Editing a nanobody against a bacterial MarR-type protein

The target was a bacterial HTH MarR-type domain-containing protein: MAKRKKEIQVGVRNEKDIRREVIAAWKAAERGESPKRPVERIYFTDVATLLKTLTNRRYDLLHSLRHKGPMSARALSQLLERDYKNVHTDVKALLQIGLIETDKDGRFYVPWDRISTEIELAA

The starting nanobody, numbered sequentially along its chain, was: EVQLVESGGGLVQTGGSLRLSCTASGSNAFLNNMGWYRQVPGTQYELVAGIFLLDLIYYEDSVKGRFTISRDNAKNTLYLQMNSLKPEDTGMYYCAGRKLGRHPLSWGQGTQVTVSS

Predicted complex (target, then binder):
Amino acid sequence: MAKRKKEIQVGVRNEKDIRREVIAAWKAAERGESPKRPVERIYFTDVATLLKTLTNRRYDLLHSLRHKGPMSARALSQLLERDYKNVHTDVKALLQIGLIETDKDGRFYVPWDRISTEIELAA
Amino acid sequence: EVQLVESGGGLVQTGGSLRLSCTASGSNAFLNNMGWYRQVPGTQYELVAGIFLLDLIYYEDSVKGRFTISRDNAKNTLYLQMNSLKPEDTGMYYCAGRKLGRHPLSWGQGTQVTVSS
Repeated sequence: MAKRKKEIQVGVRNEKDIRREVIAAWKAAERGESPKRPVERIYFTDVATLLKTLTNRRYDLLHSLRHKGPMSARALSQLLERDYKNVHTDVKALLQIGLIETDKDGRFYVPWDRISTEIELAA
Repeated sequence: EVQLVESGGGLVQTGGSLRLSCTASGSNAFLNNMGWYRQVPGTQYELVAGIFLLDLIYYEDSVKGRFTISRDNAKNTLYLQMNSLKPEDTGMYYCAGRKLGRHPLSWGQGTQVTVSS
């Protein structure tokens, strides 16, 4: 059986729907339940915030880090030929929202095989 | 891989205040979503408050206006400020957290809160 690709969904949804989904999941844990099909989701309440968070430079960082494998922020800044302080800022932002992680050695990596994005225009 | 350690519980009179802390440690300590559960022995856990991705905040109706959840990401520490405490707030309080893509939740070992009449 082929190994399942790890996917995260990034998009825009209204705050009420985001709240309902997150709270329901955490209330299910009161009973010891876990989601049967855990699809990880990052939803912003508006497009401007999404674009401000997922900039072209941060996407390039994600792509390079996924392709090259785990590395330190210093190594990443050298690879990208960018200022260390700016790369570190980008790494912190991506770590905070869950698009990158740290391994046991403190190196950063991208755990996702696919990022799917959907922005509903008819909302 | 992530350890959660709670502190700040204790005995307090009705109307009093306590501040709970929960520090995450380990090489992989940052958790995107964190919250507080409480349990009275022999009952189901109750989600008291949560602070979730992009600063989405939840409070159980019975604690709204009295409890405040917050976090300090630099210290990997979650707080619960509990004011105007009532006897029904008595219970074991657990910190819990989760990274995206990881199930189940990581749980602390709990800190006892006892509110006397």

All structures and binding effects here were computed rather than measured.

Once N33D+H103R was introduced, the binder became weaker in prediction than the starting reference. In CDR1, D33 kept the asparagine's contact with target W26. In CDR3, R103 replaced a hydrogen bond to target E40 with salt bridges to E40 and E101. However, binder L53 and L54 left target I42, I97 and F44, and that lost hydrophobic contact may have outweighed the charge pairing.

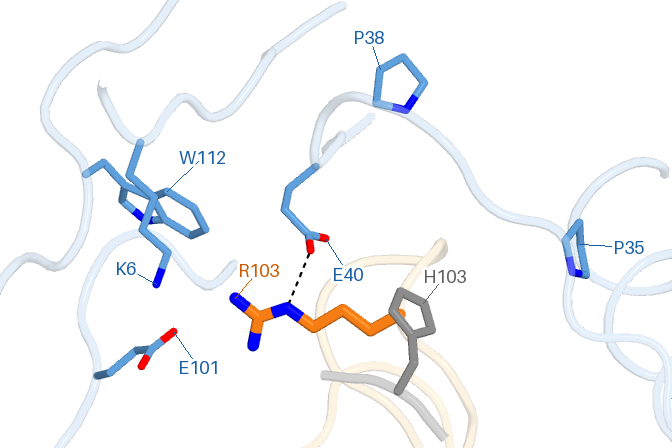
H103R, with the old side chain in gray, the new one in orange, and target residues including E40 and E101 in blue. Here and below, any dashes link polar atoms that lie close in one sampled model; only those that persist from model to model count as bonds in the text.

With S27R+R98E, predicted affinity stayed about level, and the reference stood. R27 in CDR1 only brushed target K104, which the serine had rested against. Reversing the charge at CDR3 position 98 removed a salt bridge to target E40, but the glutamate hydrogen-bonded to target W26, perhaps in compensation.

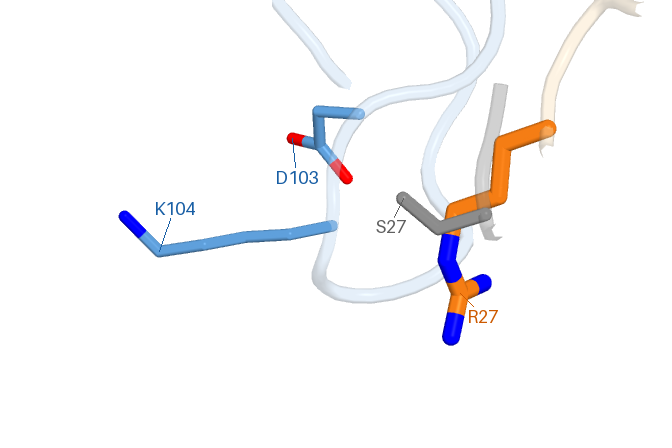
S27R beside target D103 and K104.

Honestly, N32G+L100D looked like a large step backward in the prediction, which gave no reliable pose. Binder N32 had hydrogen-bonded to the backbone of target Q96, and L100 had lain against target E40, I42, G98 and W112. An aspartate would plausibly suit that partly greasy, partly acidic site badly, though the glycine could also have contributed.

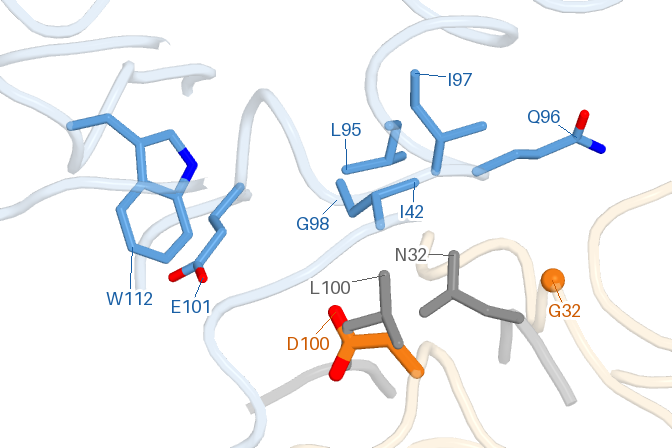
N32G+L100D with target I42, Q96, G98 and W112.

F52D+L100S made the binder far weaker in prediction, again without a dependable pose. F52 in CDR2 had covered target V22 and W26 on a helix. The pair made two hydrophobic anchors small and polar, and their costs could not be separated.

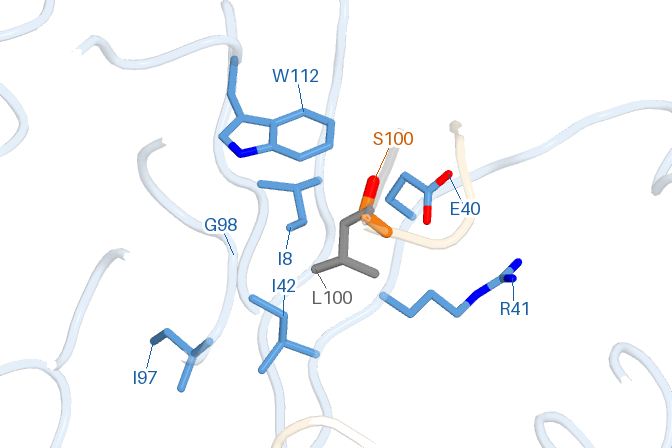
L100S laid onto the earlier pose, near target E40, I42 and W112.

Predicted affinity fell with N28Y+L56E. Y28 in CDR1 still touched target T102 but lost the asparagine's hydrogen bonds to its side chain and backbone. E56 in CDR2 traded the leucine's packing against target R19 and V22 for a salt bridge to R19, while binder I57 lost its backbone hydrogen bond to that arginine. The new charge pair apparently did not repay these losses.

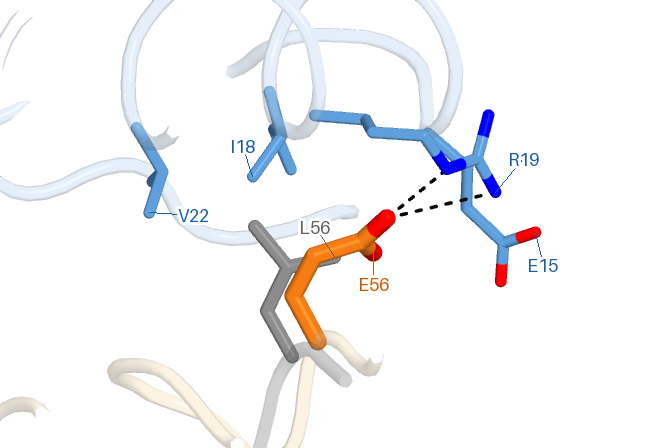
L56E near target R19 and V22.

The F52I+L100A design looked much worse computationally and could not be placed with confidence. Both side chains stayed nonpolar but shrank, so hydrophobicity alone seemed insufficient. The ring against target W26, the reach toward target I42, or both may have been missed.

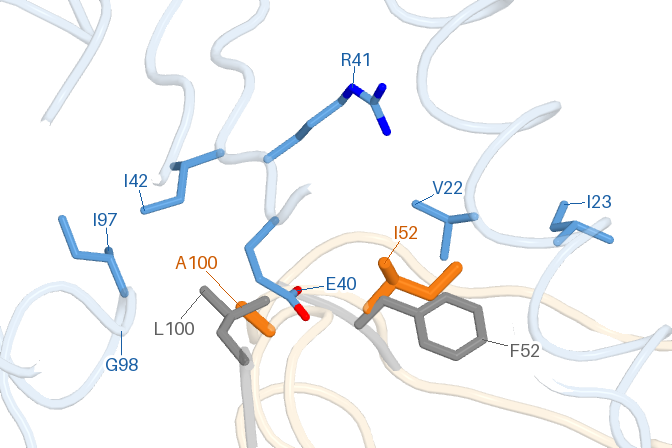
F52I+L100A laid onto the earlier pose, near target V22, I23 and I42.

Once N33D+L105P was introduced, predicted binding weakened. D33 still met target W26, but the proline in CDR3 lost the leucine's contact with that ring and found no steady partner. Binder L53 and L54 left target I42, I97 and F44 just as in the first design, casting suspicion on the shared N33D.

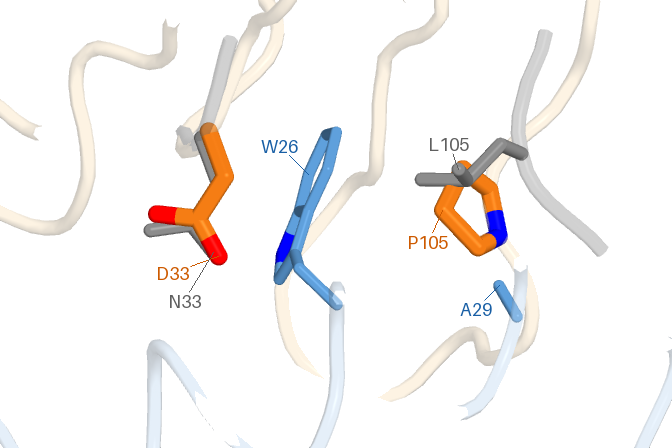
N33D+L105P beside target W26 and A29.

For L53W+L100K, computed affinity dropped below the reference. The bulky tryptophan in CDR2 met target V22 and Y43 instead of I42 and I97. K100 formed a salt bridge to target E40, bonded to the R41 backbone and kept I42, but lost G98 and W112. Its long aliphatic stem may have helped preserve a pose.

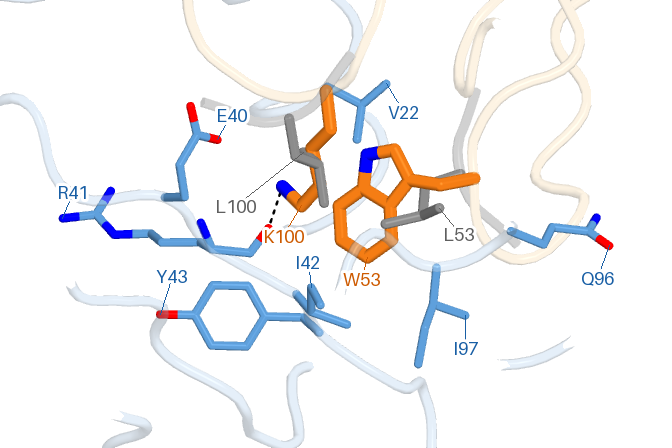
L53W+L100K among target V22, E40, R41, I42 and Y43.

L100I+G101E looked like a step backward in the model. Of the leucine's four target partners, I100 kept only E40. The binder's new E101 lay against target V22 and lacked the glycine's backbone hydrogen bond to E40. A charge beside a nonpolar residue was a plausible liability, and binder L53 also lost target I42 and I97.

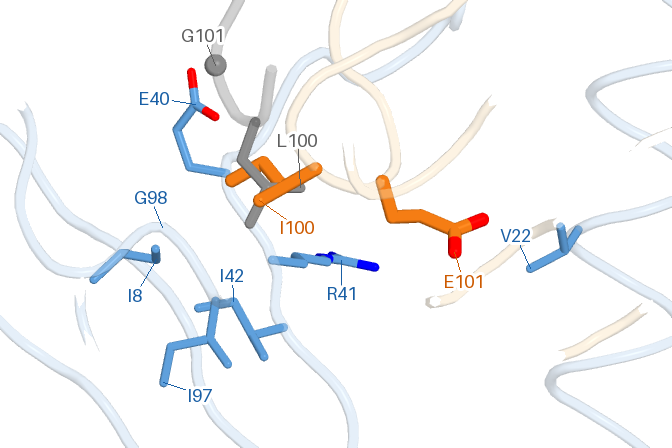
L100I+G101E near target V22, E40 and I42.

Y58S+G101Q gave a binder predicted to be weaker. Y58 in CDR2 had spanned target I23 and K27 and hydrogen-bonded to the lysine, whereas serine only grazed R19 and I23. Q101 preserved the backbone bond to target E40 and added contact with A25, so the lost ring seemed the likelier cost.

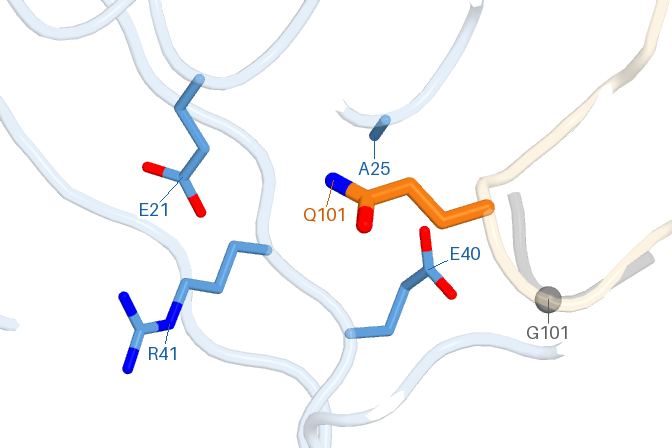
G101Q near target A25 and E40, with the old binder laid onto the new pose.

Predicted affinity held with F30N+L53I, and the reference stayed. N30 in CDR1 kept target L95 but let go of Q96, while I53 reproduced the leucine's contacts with target I42 and I97. A similarly sized aliphatic residue apparently sufficed there. Binder Y58 lost its hydrogen bond to target K27, suggesting that bond mattered little.

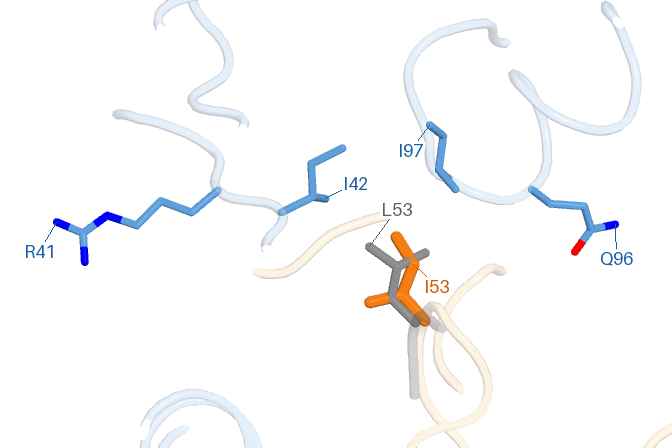
L53I beside target I42 and I97.

L100V+H103N looked like an improvement in the prediction and became the reference. V100 retained only target G98. N103 left target E40 and hydrogen-bonded to the backbone of loop residues P35 and R37, a natural role for an amide. Binder G101 lost its bond to E40, but N28 gained one to target E101, and framework Y37 and Y45 gained target A29 and E30. The benefit may have come from this reseating, with neither edit isolated.

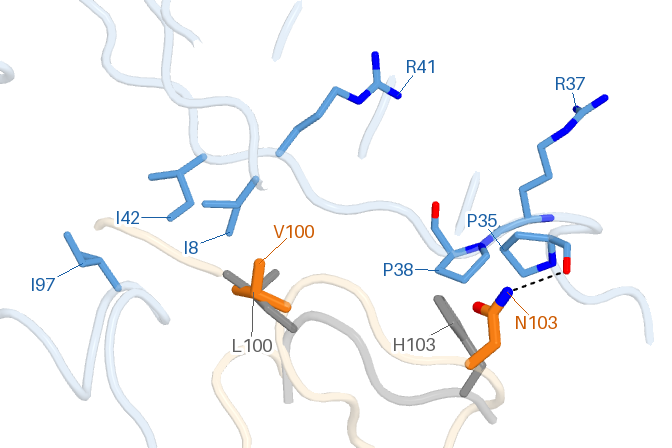
L100V+H103N near target P35, R37 and I42.

Once F30Y+Y58K was added to this reference, the binder was predicted to weaken. Y30 kept target L95 and Q96. K58 still touched target I23 but lost the hydrogen bond to K27 and brought positive charge to a helix already carrying R19 and K27. Repulsion may have contributed, and the new framework contacts with target A29 and E30 also disappeared.

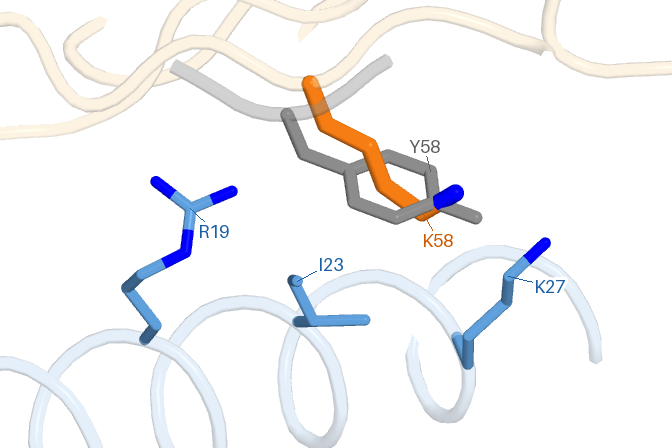
Y58K beside target R19, I23 and K27.

Modelled affinity declined with F30L+N33L. L30 held target L95 but not Q96, and L33 stayed against target W26. An asparagine at 30 had lost Q96 without evident cost, so that explained little. More telling, perhaps, binder S27 left target K104 and N28 lost its bond to target E101.

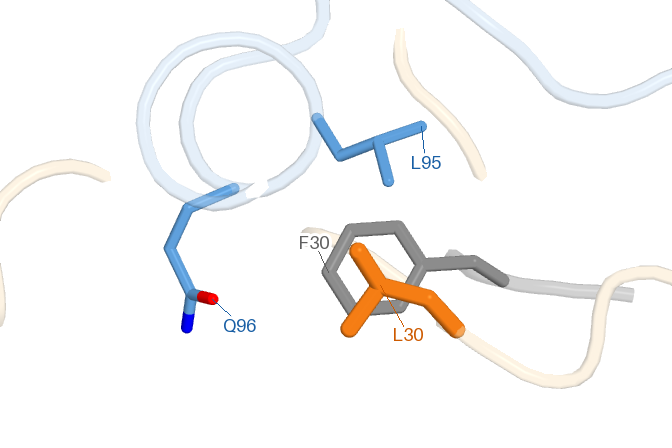
F30L beside target L95 and Q96.

N28K+Y58L looked like a large setback in the calculation. K28 formed a salt bridge to target E101 and reached D103 and Y109, but abandoned the asparagine's hydrogen bonds to T102. L58 touched target R19 and I23, with no bond to K27. The short amide's fit and the tyrosine's broad ring may both have been hard to replace.

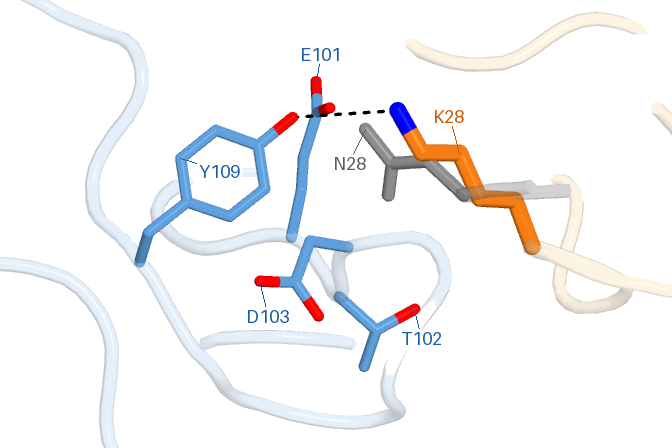
N28K among target E101, T102, D103 and Y109.

With I57T+N103R, the binder became tighter in prediction, and both edits entered the reference. T57 in CDR2 kept the backbone hydrogen bond to target R19. R103 bonded to the backbone of target P35 and K36 and lay along K36, R37 and P38, covering more loop than the asparagine had. That made arginine the likelier contributor, though this was not isolated. In the first design, it had paired with glutamates instead.

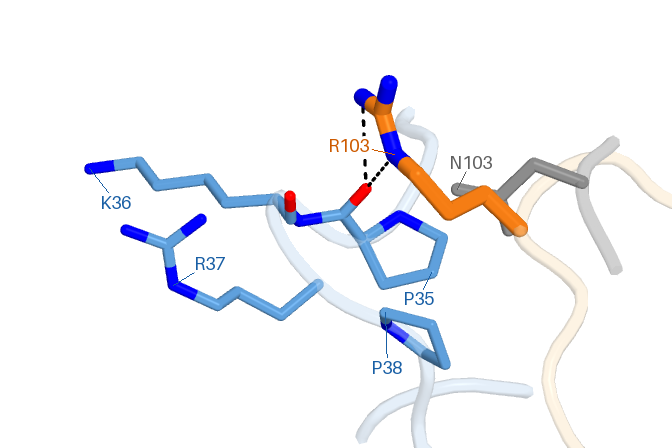
N103R along target P35, K36, R37 and P38.

Predicted affinity fell sharply with F30I+T57G. I30 only skimmed target L95 and Q96, where the phenylalanine had made solid contact. G57 kept the backbone bond to target R19, although glycine may have loosened CDR2. Binder N28 also lost its bond to target E101, and R103 its packing against target K36.

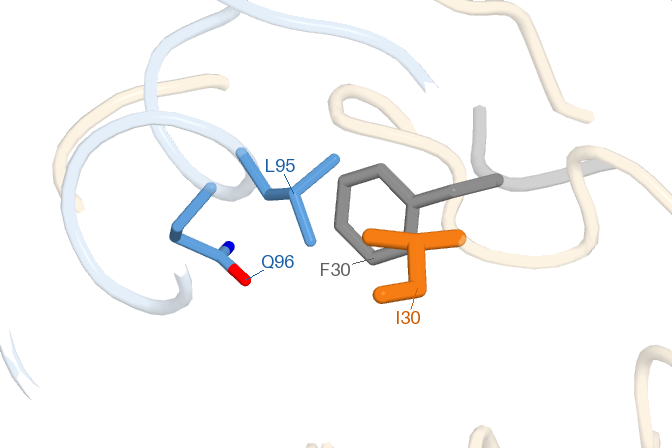
F30I near target L95 and Q96.

Frankly, S27K+R98G looked far worse in the model. K27 on the binder met target G106 rather than K104. G98 on the binder lost the salt bridge to target E40 and hardly reached W26. Since glutamate had been tolerated at 98 in an earlier design, losing the whole side chain may have mattered more than losing the charge.

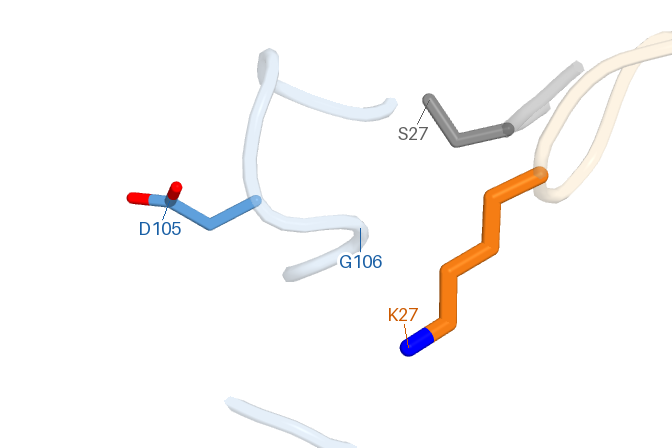
S27K near target D105 and G106, with the old binder laid onto the new pose.

L54P+G97A left the binder much weaker in prediction. The proline in CDR2 gave up the leucine's contact with target F44, only grazed I18 and Y43, and may have distorted the loop. A97 in CDR3 was as marginal against target W26 as the glycine. Binder N28 and R102 both lost their bonds to target E101.

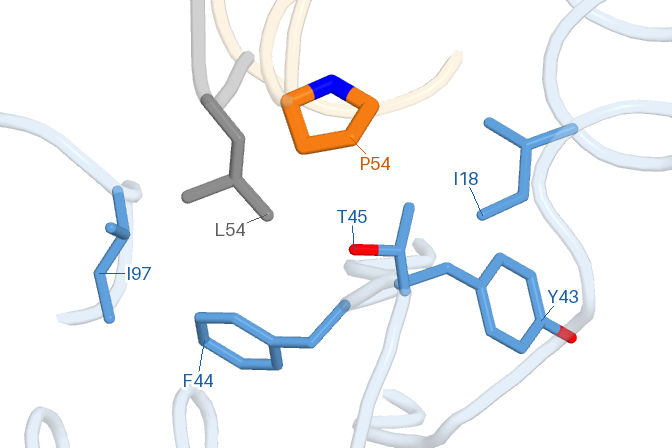
L54P near target I18, Y43 and F44.

The best design overall carried I57T+L100V+H103R. It was predicted to bind far better than the start, with moderate confidence in its interface: EVQLVESGGGLVQTGGSLRLSCTASGSNAFLNNMGWYRQVPGTQYELVAGIFLLDLTYYEDSVKGRFTISRDNAKNTLYLQMNSLKPEDTGMYYCAGRKVGRRPLSWGQGTQVTVSS

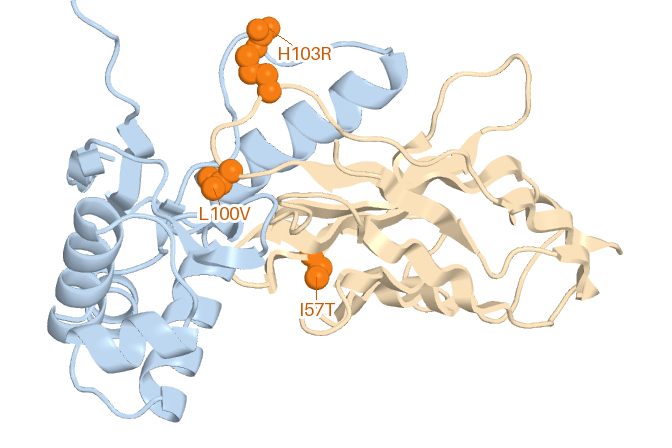
The final complex, with the target in pale blue, the binder in pale orange and the changed side chains as orange spheres.

The predictions favored a binder that covered the target helix around W26, using aromatic F52, Y58 and framework Y37 together with aliphatic L47 and L105. They favored medium aliphatic residues at binder 53 and 54 for target I97 and F44, leucine at 56 against target R19, and phenylalanine at 30 against L95 and Q96, though asparagine was tolerated there. At the polar edges, they favored the amides of binder N28 and N32 for the backbone of target T102 and Q96, and a substantial side chain at 98 near target E40 and W26. The best CDR3 combined a compact valine at 100 with an arginine at 103 reaching along the target's P35 to P38 loop.

The models disfavored designs with alanine, serine or aspartate at binder 100, aspartate at 33, replacements for Y58, proline at 54 or 105, and glycine at 32, 57 or 98. New salt bridges did not rescue predicted affinity when packing or backbone hydrogen bonds were lost. Because the edits always came in pairs, each single-position preference remained an inference.